# Fitting a nanobody to a Promicromonospora peptidase

The site on this peptidase poses a mixed chemical problem. Nonpolar side chains lie among acidic ones and glycine-containing loops, so a binder must cover hydrophobic surface while compensating any polar groups it separates from water.

The target sequence, possibly one domain of the protein: MAAPEFVVQAGKVLNPWMLRVAGHVPPWVALHHVGRRSGKEYTTPLVAFAARPGEHVVAVLPLPWGSGTDWARNTMSSGTVRVTRGGHEFEVRDVRLVPAHEAVGWLAPVPAKLMSAVGVEECLVGTLHRA

The starting nanobody (VHH): QVQLVESGGGLVQAGGSLRLSCGASGTTSNIYAMGWYRQASGKQRELVASILLDFFIYYADSVKGRFTISRDNAKNTVYLQMNSLKPEDTAVYYCKASARVDGRALKYWGQGTQVTVSS

Modelled complex:
């Protein structure tokens, strides 16, 4: 699948903009994570979903680039991460790596189809708490 | 079903630039992601940059602002423009493509190209 050049160029320009607005436009969130070696704070825009597979609400963070991204490794290292969604702060606790096929069963049909279409194999999952 | 050919590596002084290329051939219509990984001697292979669906771009924090990934759709080629190179960027750089076949993600790797940045 290939996009026209103007879409690619627009995506480059829009990425800095996404850093400023992601925490205010659901389903986008601003993930606030801490470098596992440096202790430095980073903010990464990404898509996140909420689900209720049991008694607790969980955040589901798809890993379309896999678990090797800096933000995924930082989040797994700390086990807890803060997210901003819709202008509100949350804490995601007890973060663990979950196969996407398990998380898909917890999600509404549209998010589930999006994860499958992109080929997401893994997600980060943690219990969702207000900050 | 996908073959990847990398080029553009070499020796460069710190502060210099290189442009890596990776041409994809074969059944390329199923490719949903292309990207670059690198492996320094004695270290694990790490993700450097990736394009998902031709517009969602990831960069490792260590290369943000210095490296730019792009794709030429007419040639099925992905590029990595590497500016302001540092000795720590020295590694073998691998192109990766991910394709969806029968609901599964299949991953293809190039053979790698050496980038060496001298002090």
């Amino acid at each position: 699948m290939a996009a026209p050049e103007f879409v690619v160029q627009a995506g480059k320009v829009l990425n800095p903009w996404m850093l400023r607005v992601a925490g205010h436009v659901p389903p986008w969130v601003a993930l606030h994570h801490v470098g596992r070696r440096s202790g430095k704070e980073y903010t990464t825009p990404l898509v996140a979903f909420a689900a209720r597979p049991g008694e607790h609400v969980v955040a589901v963070l798809p890993l379309p680039w896999g678990s090797g991204t800096d933000w995924a490794r930082n989040t797994m290292s700390s086990g807890t991460v803060r997210v901003t969604r819709g202008g509100h702060e949350f804490e995601v606790r007890d973060v663990r790596l979950v196969p996407a096929h398990e998380a898909v069963g917890w999600l509404a049909p549209v998010p589930a189809k999006l994860m499958s279409a992109v080929g997401v194999e893994e997600c980060l999952v943690g219990t969702l708490h207000r900050a | 079903q996908v073959q990847l050919v990398e080029s553009g590596g070499g020796l460069v002084q710190a502060g210099g630039s290189l442009r890596l290329s990776c041409g994809a051939s074969g059944t390329t219509s199923n490719i949903y992601a292309m990207g670059w990984y690198r492996q320094a001697s004695g270290k694990q292979r790490e993700l450097v940059a990736s394009i998902l669906l031709d517009f969602f771009i990831y960069y490792a924090d260590s290369v943000k602002g210095r490296f730019t990934i792009s794709r030429d759709n007419a040639k099925n080629t992905v590029y990595l423009q590497m500016n302001s190179l540092k000795p720590e960027d020295t590694a073998v750089y691998y192109c990766k493509a991910s394709a969806r076949v029968d609901g599964r993600a299949l991953k293809y790797w190039g053979q790698g190209t050496q980038v060496t940045v001298s002090s």

Numbering is sequential along each chain, without an antibody scheme. All structures and binding effects here are computed estimates awaiting experimental confirmation.

Initially, the binder's second complementarity-determining region (CDR2) rests Leu52 against target Pro64 and Val118, and Phe56 and Tyr58 against target Trp65. Binder Tyr32 in CDR1 meets target Val118. In CDR3, Arg100 hydrogen-bonds to the backbone of target Ser116 and Ala117, while Lys107 pairs with target Glu121. Each variant edits the best nanobody so far, called the template, and is compared with it.

## 1. p.Ile57Val and p.Ser98Arg

With p.Ile57Val and p.Ser98Arg, the modelled interface improves, and both edits enter the template. Binder position 57 only grazes target Trp65 either way. In CDR3, Ser98 has no steady contact, whereas the longer Arg98 hydrogen-bonds to the backbone of target Pro64. That bond may help, although the edits are not tested separately.

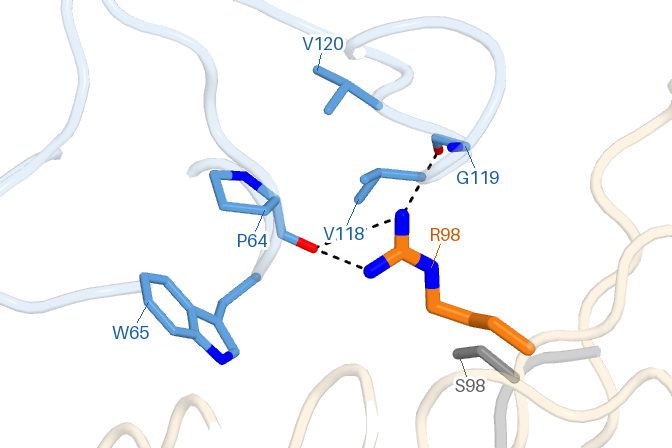
The p.Ser98Arg edit near target Pro64 and Trp65, with the old side chain gray, the new one orange and target residues blue. These views use one predicted model apiece and draw its polar contacts as dashes; a bond that most other predictions lack is treated as absent in the text.

## 2. p.Phe56Met

The CDR2 edit p.Phe56Met is predicted to be advantageous and is kept. Phe56 lies against target Trp65; Met56 retains that contact, adds target Pro64 and hydrogen-bonds through its backbone to Trp65. A flexible thioether probably fits this loop more easily than a rigid ring. Binder Ala105 also gains contact with target Glu121.

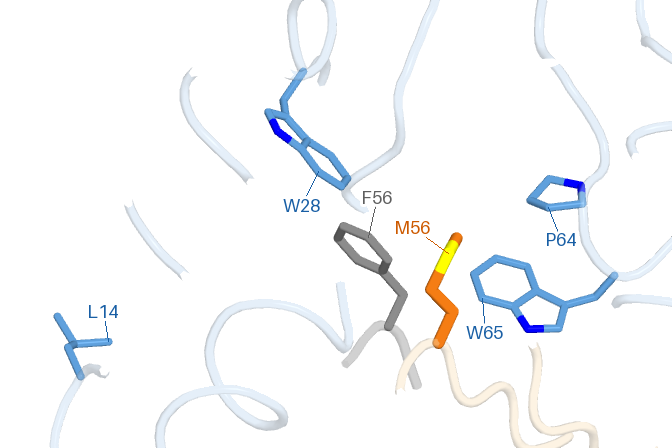
The p.Phe56Met edit with target Leu14, Trp28, Pro64 and Trp65.

## 3. p.Leu53Ile and p.Phe55Trp

Combining p.Leu53Ile and p.Phe55Trp gives a variant inferior by the score, so the template stands. In CDR2, Leu53 packs against target Val118, which Ile53 merely brushes, and Trp55 loses the faint contact of Phe55 with target Phe6. The pose shifts, and a new contact between binder Asp61 and target Tyr42 apparently fails to compensate.

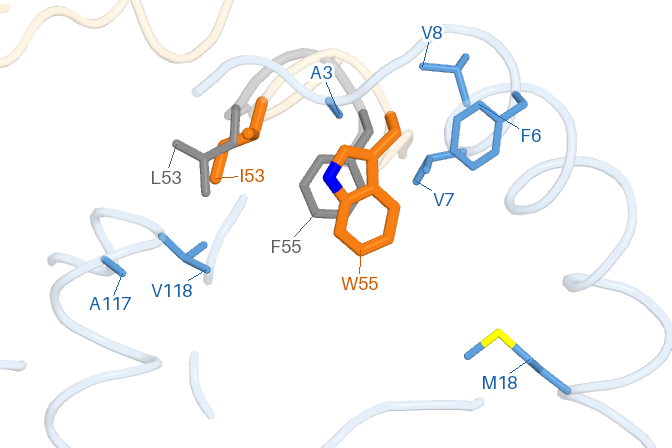
The p.Leu53Ile and p.Phe55Trp edits with target Phe6, Val7 and Val118.

## 4. p.Arg100Tyr

In CDR3, p.Arg100Tyr is predicted to be severely damaging and is dropped. The template's Arg100 only skims target Ser116 and Gly119, yet the tyrosine variant cannot be placed confidently. Such light contacts do not explain so large a loss.

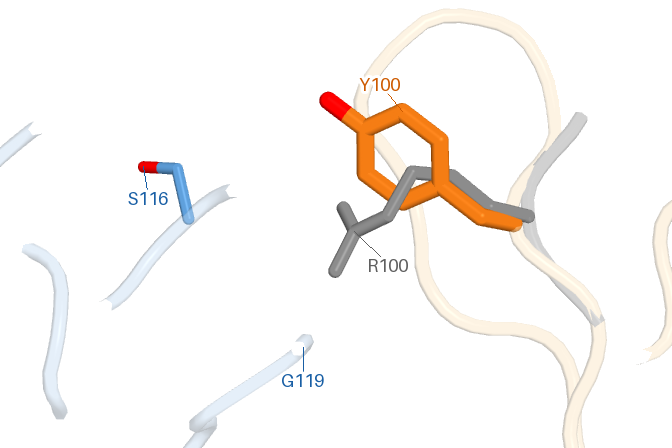
The p.Arg100Tyr variant laid onto the template's pose, beside target Ser116 and Gly119.

## 5. p.Phe55Glu and p.Arg98Lys

After p.Phe55Glu and p.Arg98Lys, the modelled interface deteriorates sharply; neither is kept. Binder Phe55 normally grazes target Phe6, and Arg98 bonds to the backbone of target Pro64, but the variant has no reliable pose. The shorter lysine may miss that bond, or glutamate may sit poorly near nonpolar surface.

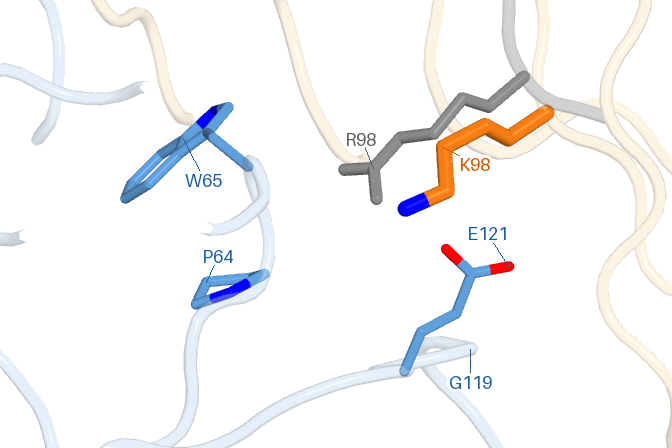
The p.Arg98Lys edit with target Pro64, Trp65, Gly119 and Glu121.

## 6. p.Leu52Ala and p.Val57Arg

The CDR2 pair p.Leu52Ala and p.Val57Arg is far inferior by the score and is discarded. No dependable binding arrangement emerges. Alanine may be too short to span target Pro64 and Val118 as Leu52 does, but Arg57 also introduces bulk and charge where valine lightly touches target Trp65.

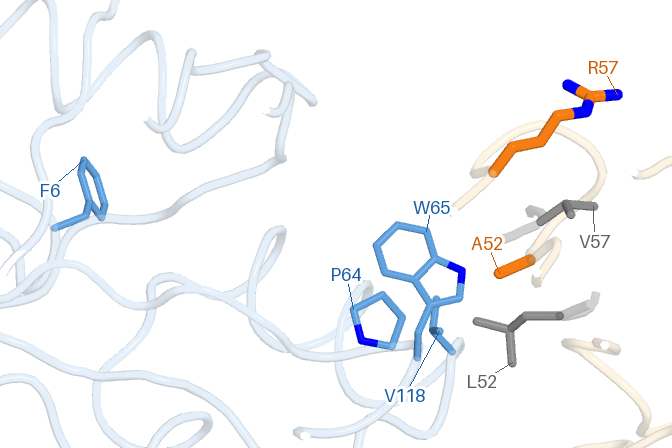
The p.Leu52Ala and p.Val57Arg edits with target Pro64, Trp65 and Val118.

## 7. p.Tyr32Asn and p.Lys107His

Together, p.Tyr32Asn and p.Lys107His are predicted to be advantageous, and both carry forward. Tyr32 rests on target Gly119, whereas the smaller Asn32 only brushes it and Val118. His107 replaces the salt bridge to target Glu121 with a hydrogen bond. Neither looks like a local gain, but binder Arg98 acquires a bond to the backbone of target Val118, suggesting an indirect benefit.

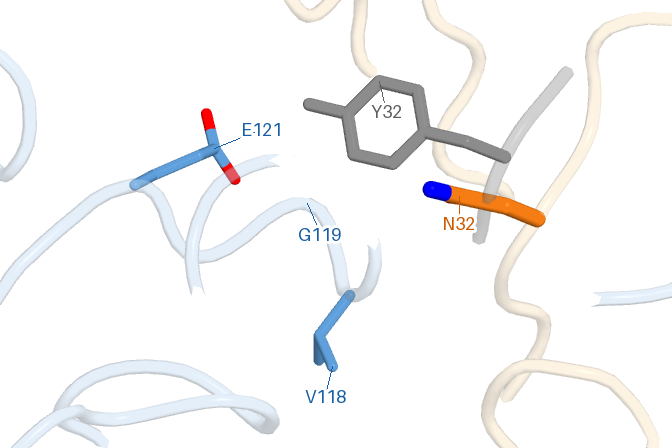
The p.Tyr32Asn edit with target Val118, Gly119 and Glu121.

## 8. p.Tyr58Trp

With p.Tyr58Trp, the modelled interface deteriorates greatly, so tyrosine stays. In CDR2, Tyr58 lies against target Trp65 and Thr69 and hydrogen-bonds to both backbone and side chain of target Asp70. The variant yields no trustworthy pose, plausibly because tryptophan is bulkier and lacks the hydroxyl that can both donate and accept hydrogen bonds.

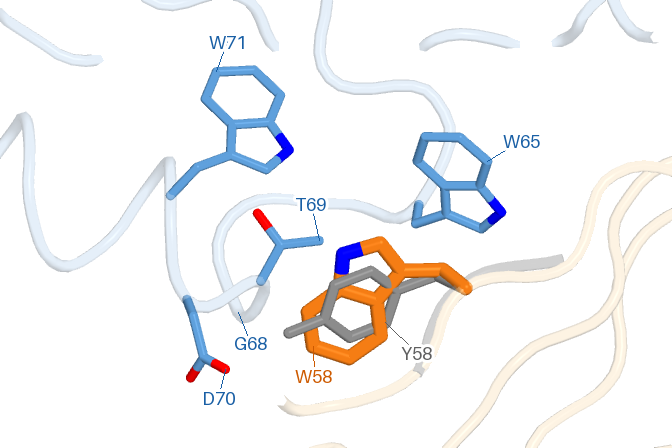
The p.Tyr58Trp variant laid onto the template's pose, beside target Trp65, Thr69 and Asp70.

## 9. p.Leu53Ile and p.Met56Phe

A variant carrying p.Leu53Ile and p.Met56Phe is inferior by the score and is set aside. Ile53 loses leucine's faint contacts, including target Ala117 and Val118. Phe56 preserves the interactions with target Trp65, but binder Tyr58 loses its bond to the target Asp70 side chain. Variant 2 suggests that restoring phenylalanine contributes, though isoleucine may too.

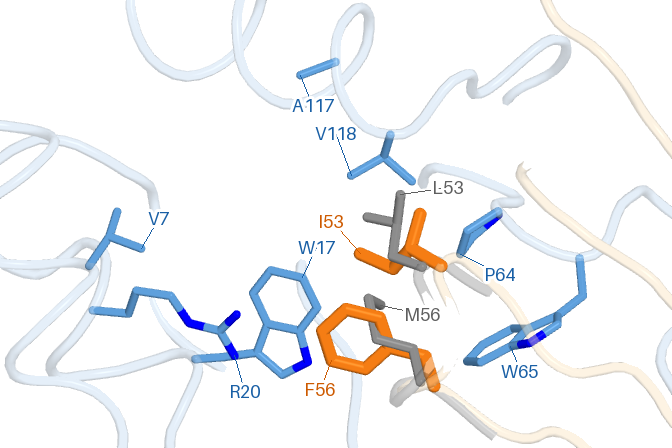
The p.Leu53Ile and p.Met56Phe edits with target Pro64, Trp65, Ala117 and Val118.

## 10. p.Leu52Phe

The edit p.Leu52Phe is predicted to be damaging, and leucine remains. Both side chains contact target Pro64 and Val118. Elsewhere, binder Ser29 gains a backbone bond to target Met1, while binder Arg98 gains contact with target Glu121 but loses its bond to Val118. The larger ring may disturb neighbouring polar geometry.

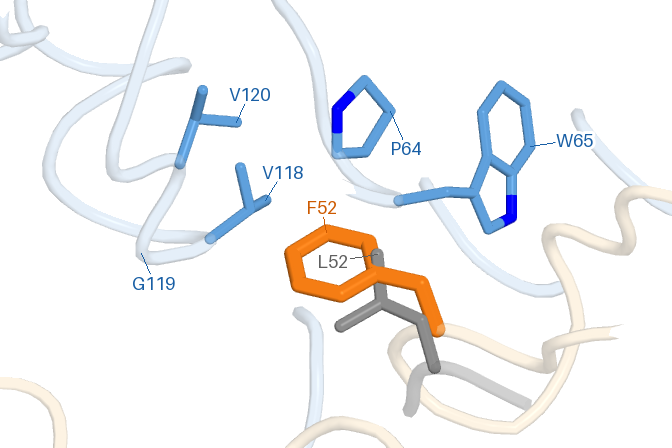
The p.Leu52Phe edit with target Pro64, Trp65 and Val118.

## 11. p.Ala105His

Introducing p.Ala105His improves the modelled interface and updates the template. In CDR3, Ala105 contacts target Glu121; histidine covers target Gly119 as well. Glycine leaves its backbone accessible, which may suit a flat ring. The pose also shifts, and binder Met56 meets target Val118.

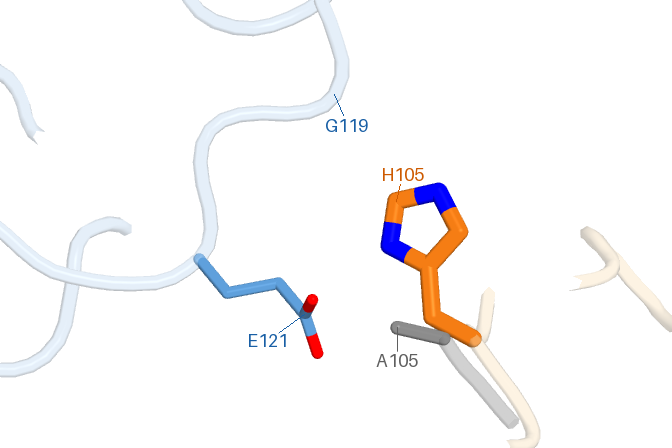
The p.Ala105His edit with target Gly119 and Glu121.

## 12. p.Ala33Met

The CDR1 variant p.Ala33Met is superior by the score and becomes the template. Ala33 makes no lasting contact, but Met33 reaches target Trp65. Added nonpolar packing there seems to outweigh the contact that binder Met56 loses with target Pro64 as the pose shifts.

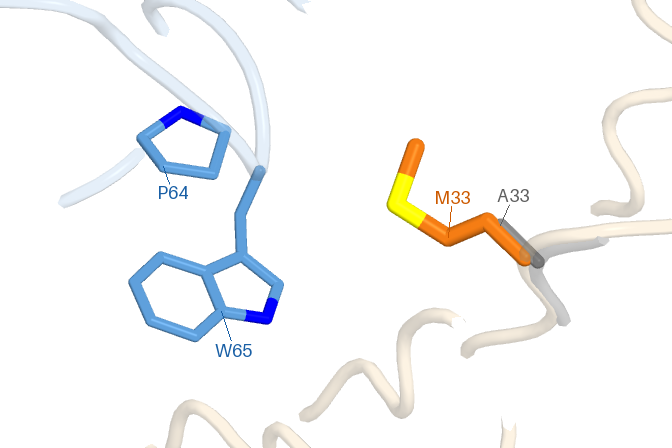
The p.Ala33Met edit with target Pro64 and Trp65.

## 13. p.Tyr58Glu

The edit p.Tyr58Glu is predicted to be highly damaging and is rejected. Glu58 still touches target Trp65 and Thr69 but loses tyrosine's hydrogen bonds to target Asp70, whose negative charge probably repels it. Binder Asp61 gains packing against Asp70, while binder Leu47 loses contact with target Gly68.

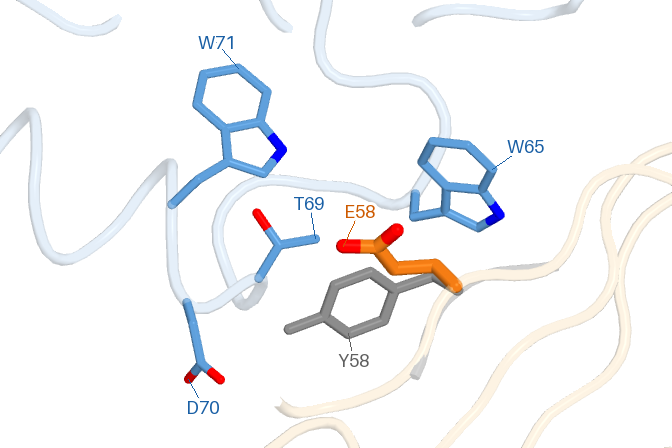
The p.Tyr58Glu edit with target Trp65, Thr69 and Asp70.

## 14. p.Ser50Leu and p.Leu52Tyr

When p.Ser50Leu accompanies p.Leu52Tyr, the modelled interface deteriorates steeply, leaving the template unchanged. Leu50, like serine, contacts target Trp65, while Tyr52 gives up target Pro64 and scarcely reaches Ala117 and Val118. Binder Met56 loses its bond to target Trp65, and Tyr58 its bond to the target Asp70 side chain. Crowding within CDR2 could explain this.

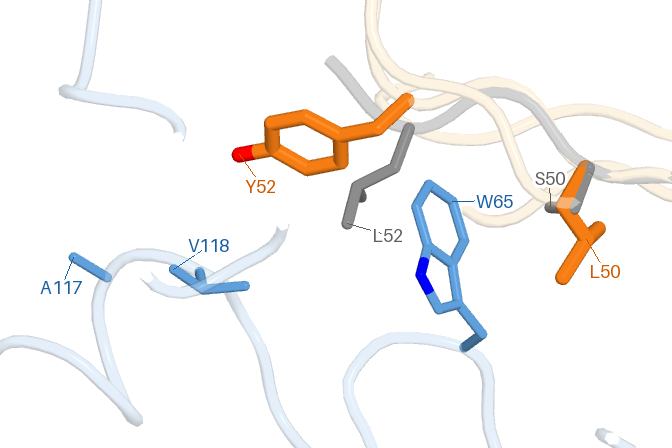
The p.Ser50Leu and p.Leu52Tyr edits near target Trp65, Ala117 and Val118, with the template laid onto the new pose.

## 15. p.Tyr58Lys and p.His105Tyr

Pairing p.Tyr58Lys with p.His105Tyr is far inferior by the score, and neither is adopted. The variant's placement is too uncertain to assign contacts. Lysine could complement target Asp70 in charge, but lacks the ring and hydroxyl of Tyr58. Replacing His105 may also upset packing on target Gly119 and Glu121.

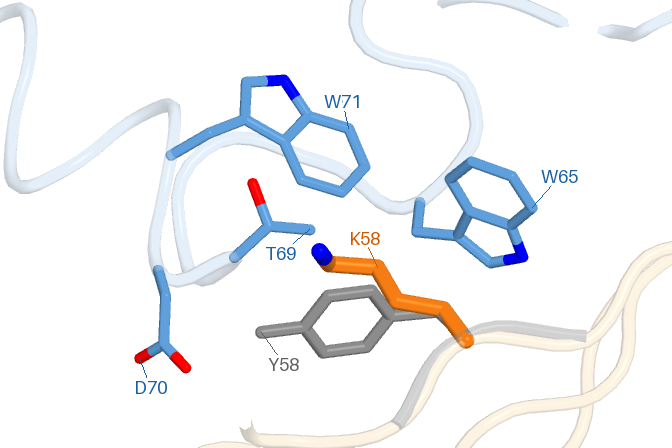
The p.Tyr58Lys edit, laid onto the template's pose, beside target Trp65, Thr69 and Asp70.

## 16. p.Ser50Trp

In CDR2, p.Ser50Trp is predicted to be very damaging, so serine is retained. The small Ser50 already sits against target Trp65, and the variant finds no convincing pose. There is probably too little room for an indole ring.

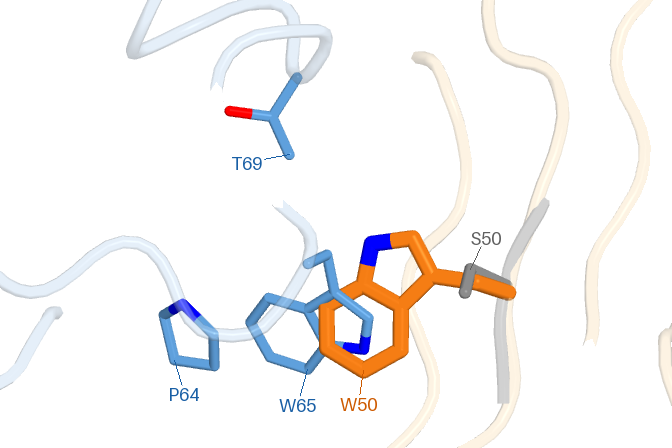
The p.Ser50Trp variant laid onto the template's pose, beside target Pro64, Trp65 and Thr69.

## 17. p.Leu52Tyr

Alone, p.Leu52Tyr is inferior by the score and is not retained. Tyr52 trades leucine's contact with target Pro64 for Val118. Binder Met56 picks up Pro64 and binder Asp61 packs against target Asp70, apparently without offsetting the poorer fit. Variant 14 fares worse from the same template, implicating Leu50 in its additional loss.

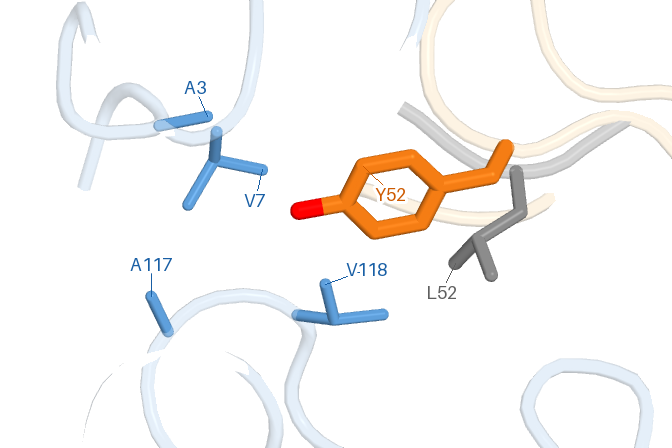
The p.Leu52Tyr edit near target Ala117 and Val118, with the template laid onto the new pose.

## What the target wants from a binder

The best design is variant 12: QVQLVESGGGLVQAGGSLRLSCGASGTTSNINMMGWYRQASGKQRELVASILLDFMVYYADSVKGRFTISRDNAKNTVYLQMNSLKPEDTAVYYCKARARVDGRHLHYWGQGTQVTVSS

It carries p.Tyr32Asn, p.Ala33Met, p.Phe56Met, p.Ile57Val, p.Ser98Arg, p.Ala105His and p.Lys107His. It is far superior to the start by the score, and its interface is confidently predicted.

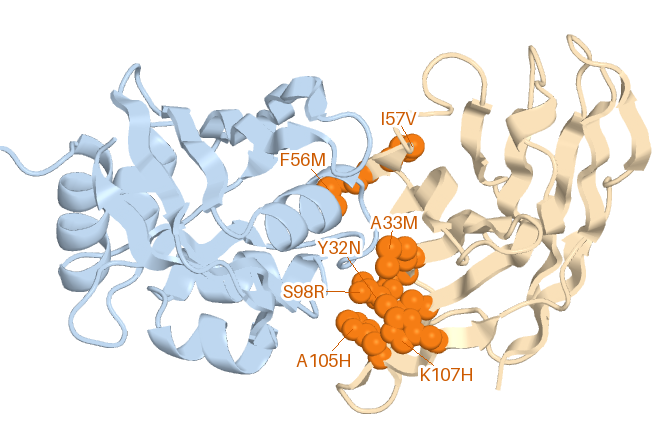
The final complex, with the target pale blue, the binder pale orange and side chains differing from the start as orange spheres.

The predictions favor surrounding target Pro64 and Trp65 with flexible methionines at binder positions 33 and 56, a small serine at 50 and leucine at 52. They favor tyrosine at 58, which combines packing on target Trp65 and Thr69 with hydrogen bonds to Asp70. Framework Leu47 and Asp61 add contacts but are never varied.

In CDR3, they favor a long hydrogen-bond donor: Arg98 ends up bonding to the backbone of target Val118 and Gly119 and forming a salt bridge with Glu121. Binder His105 packs alongside, and His107 bonds to the same glutamate, although positions 98 and 107 are never edited alone.

The predictions argue against aromatic rings at binder position 52, bulk at 50, tyrosine in place of Arg100, and replacements for Tyr58 that sacrifice its hydrogen bonds to target Asp70.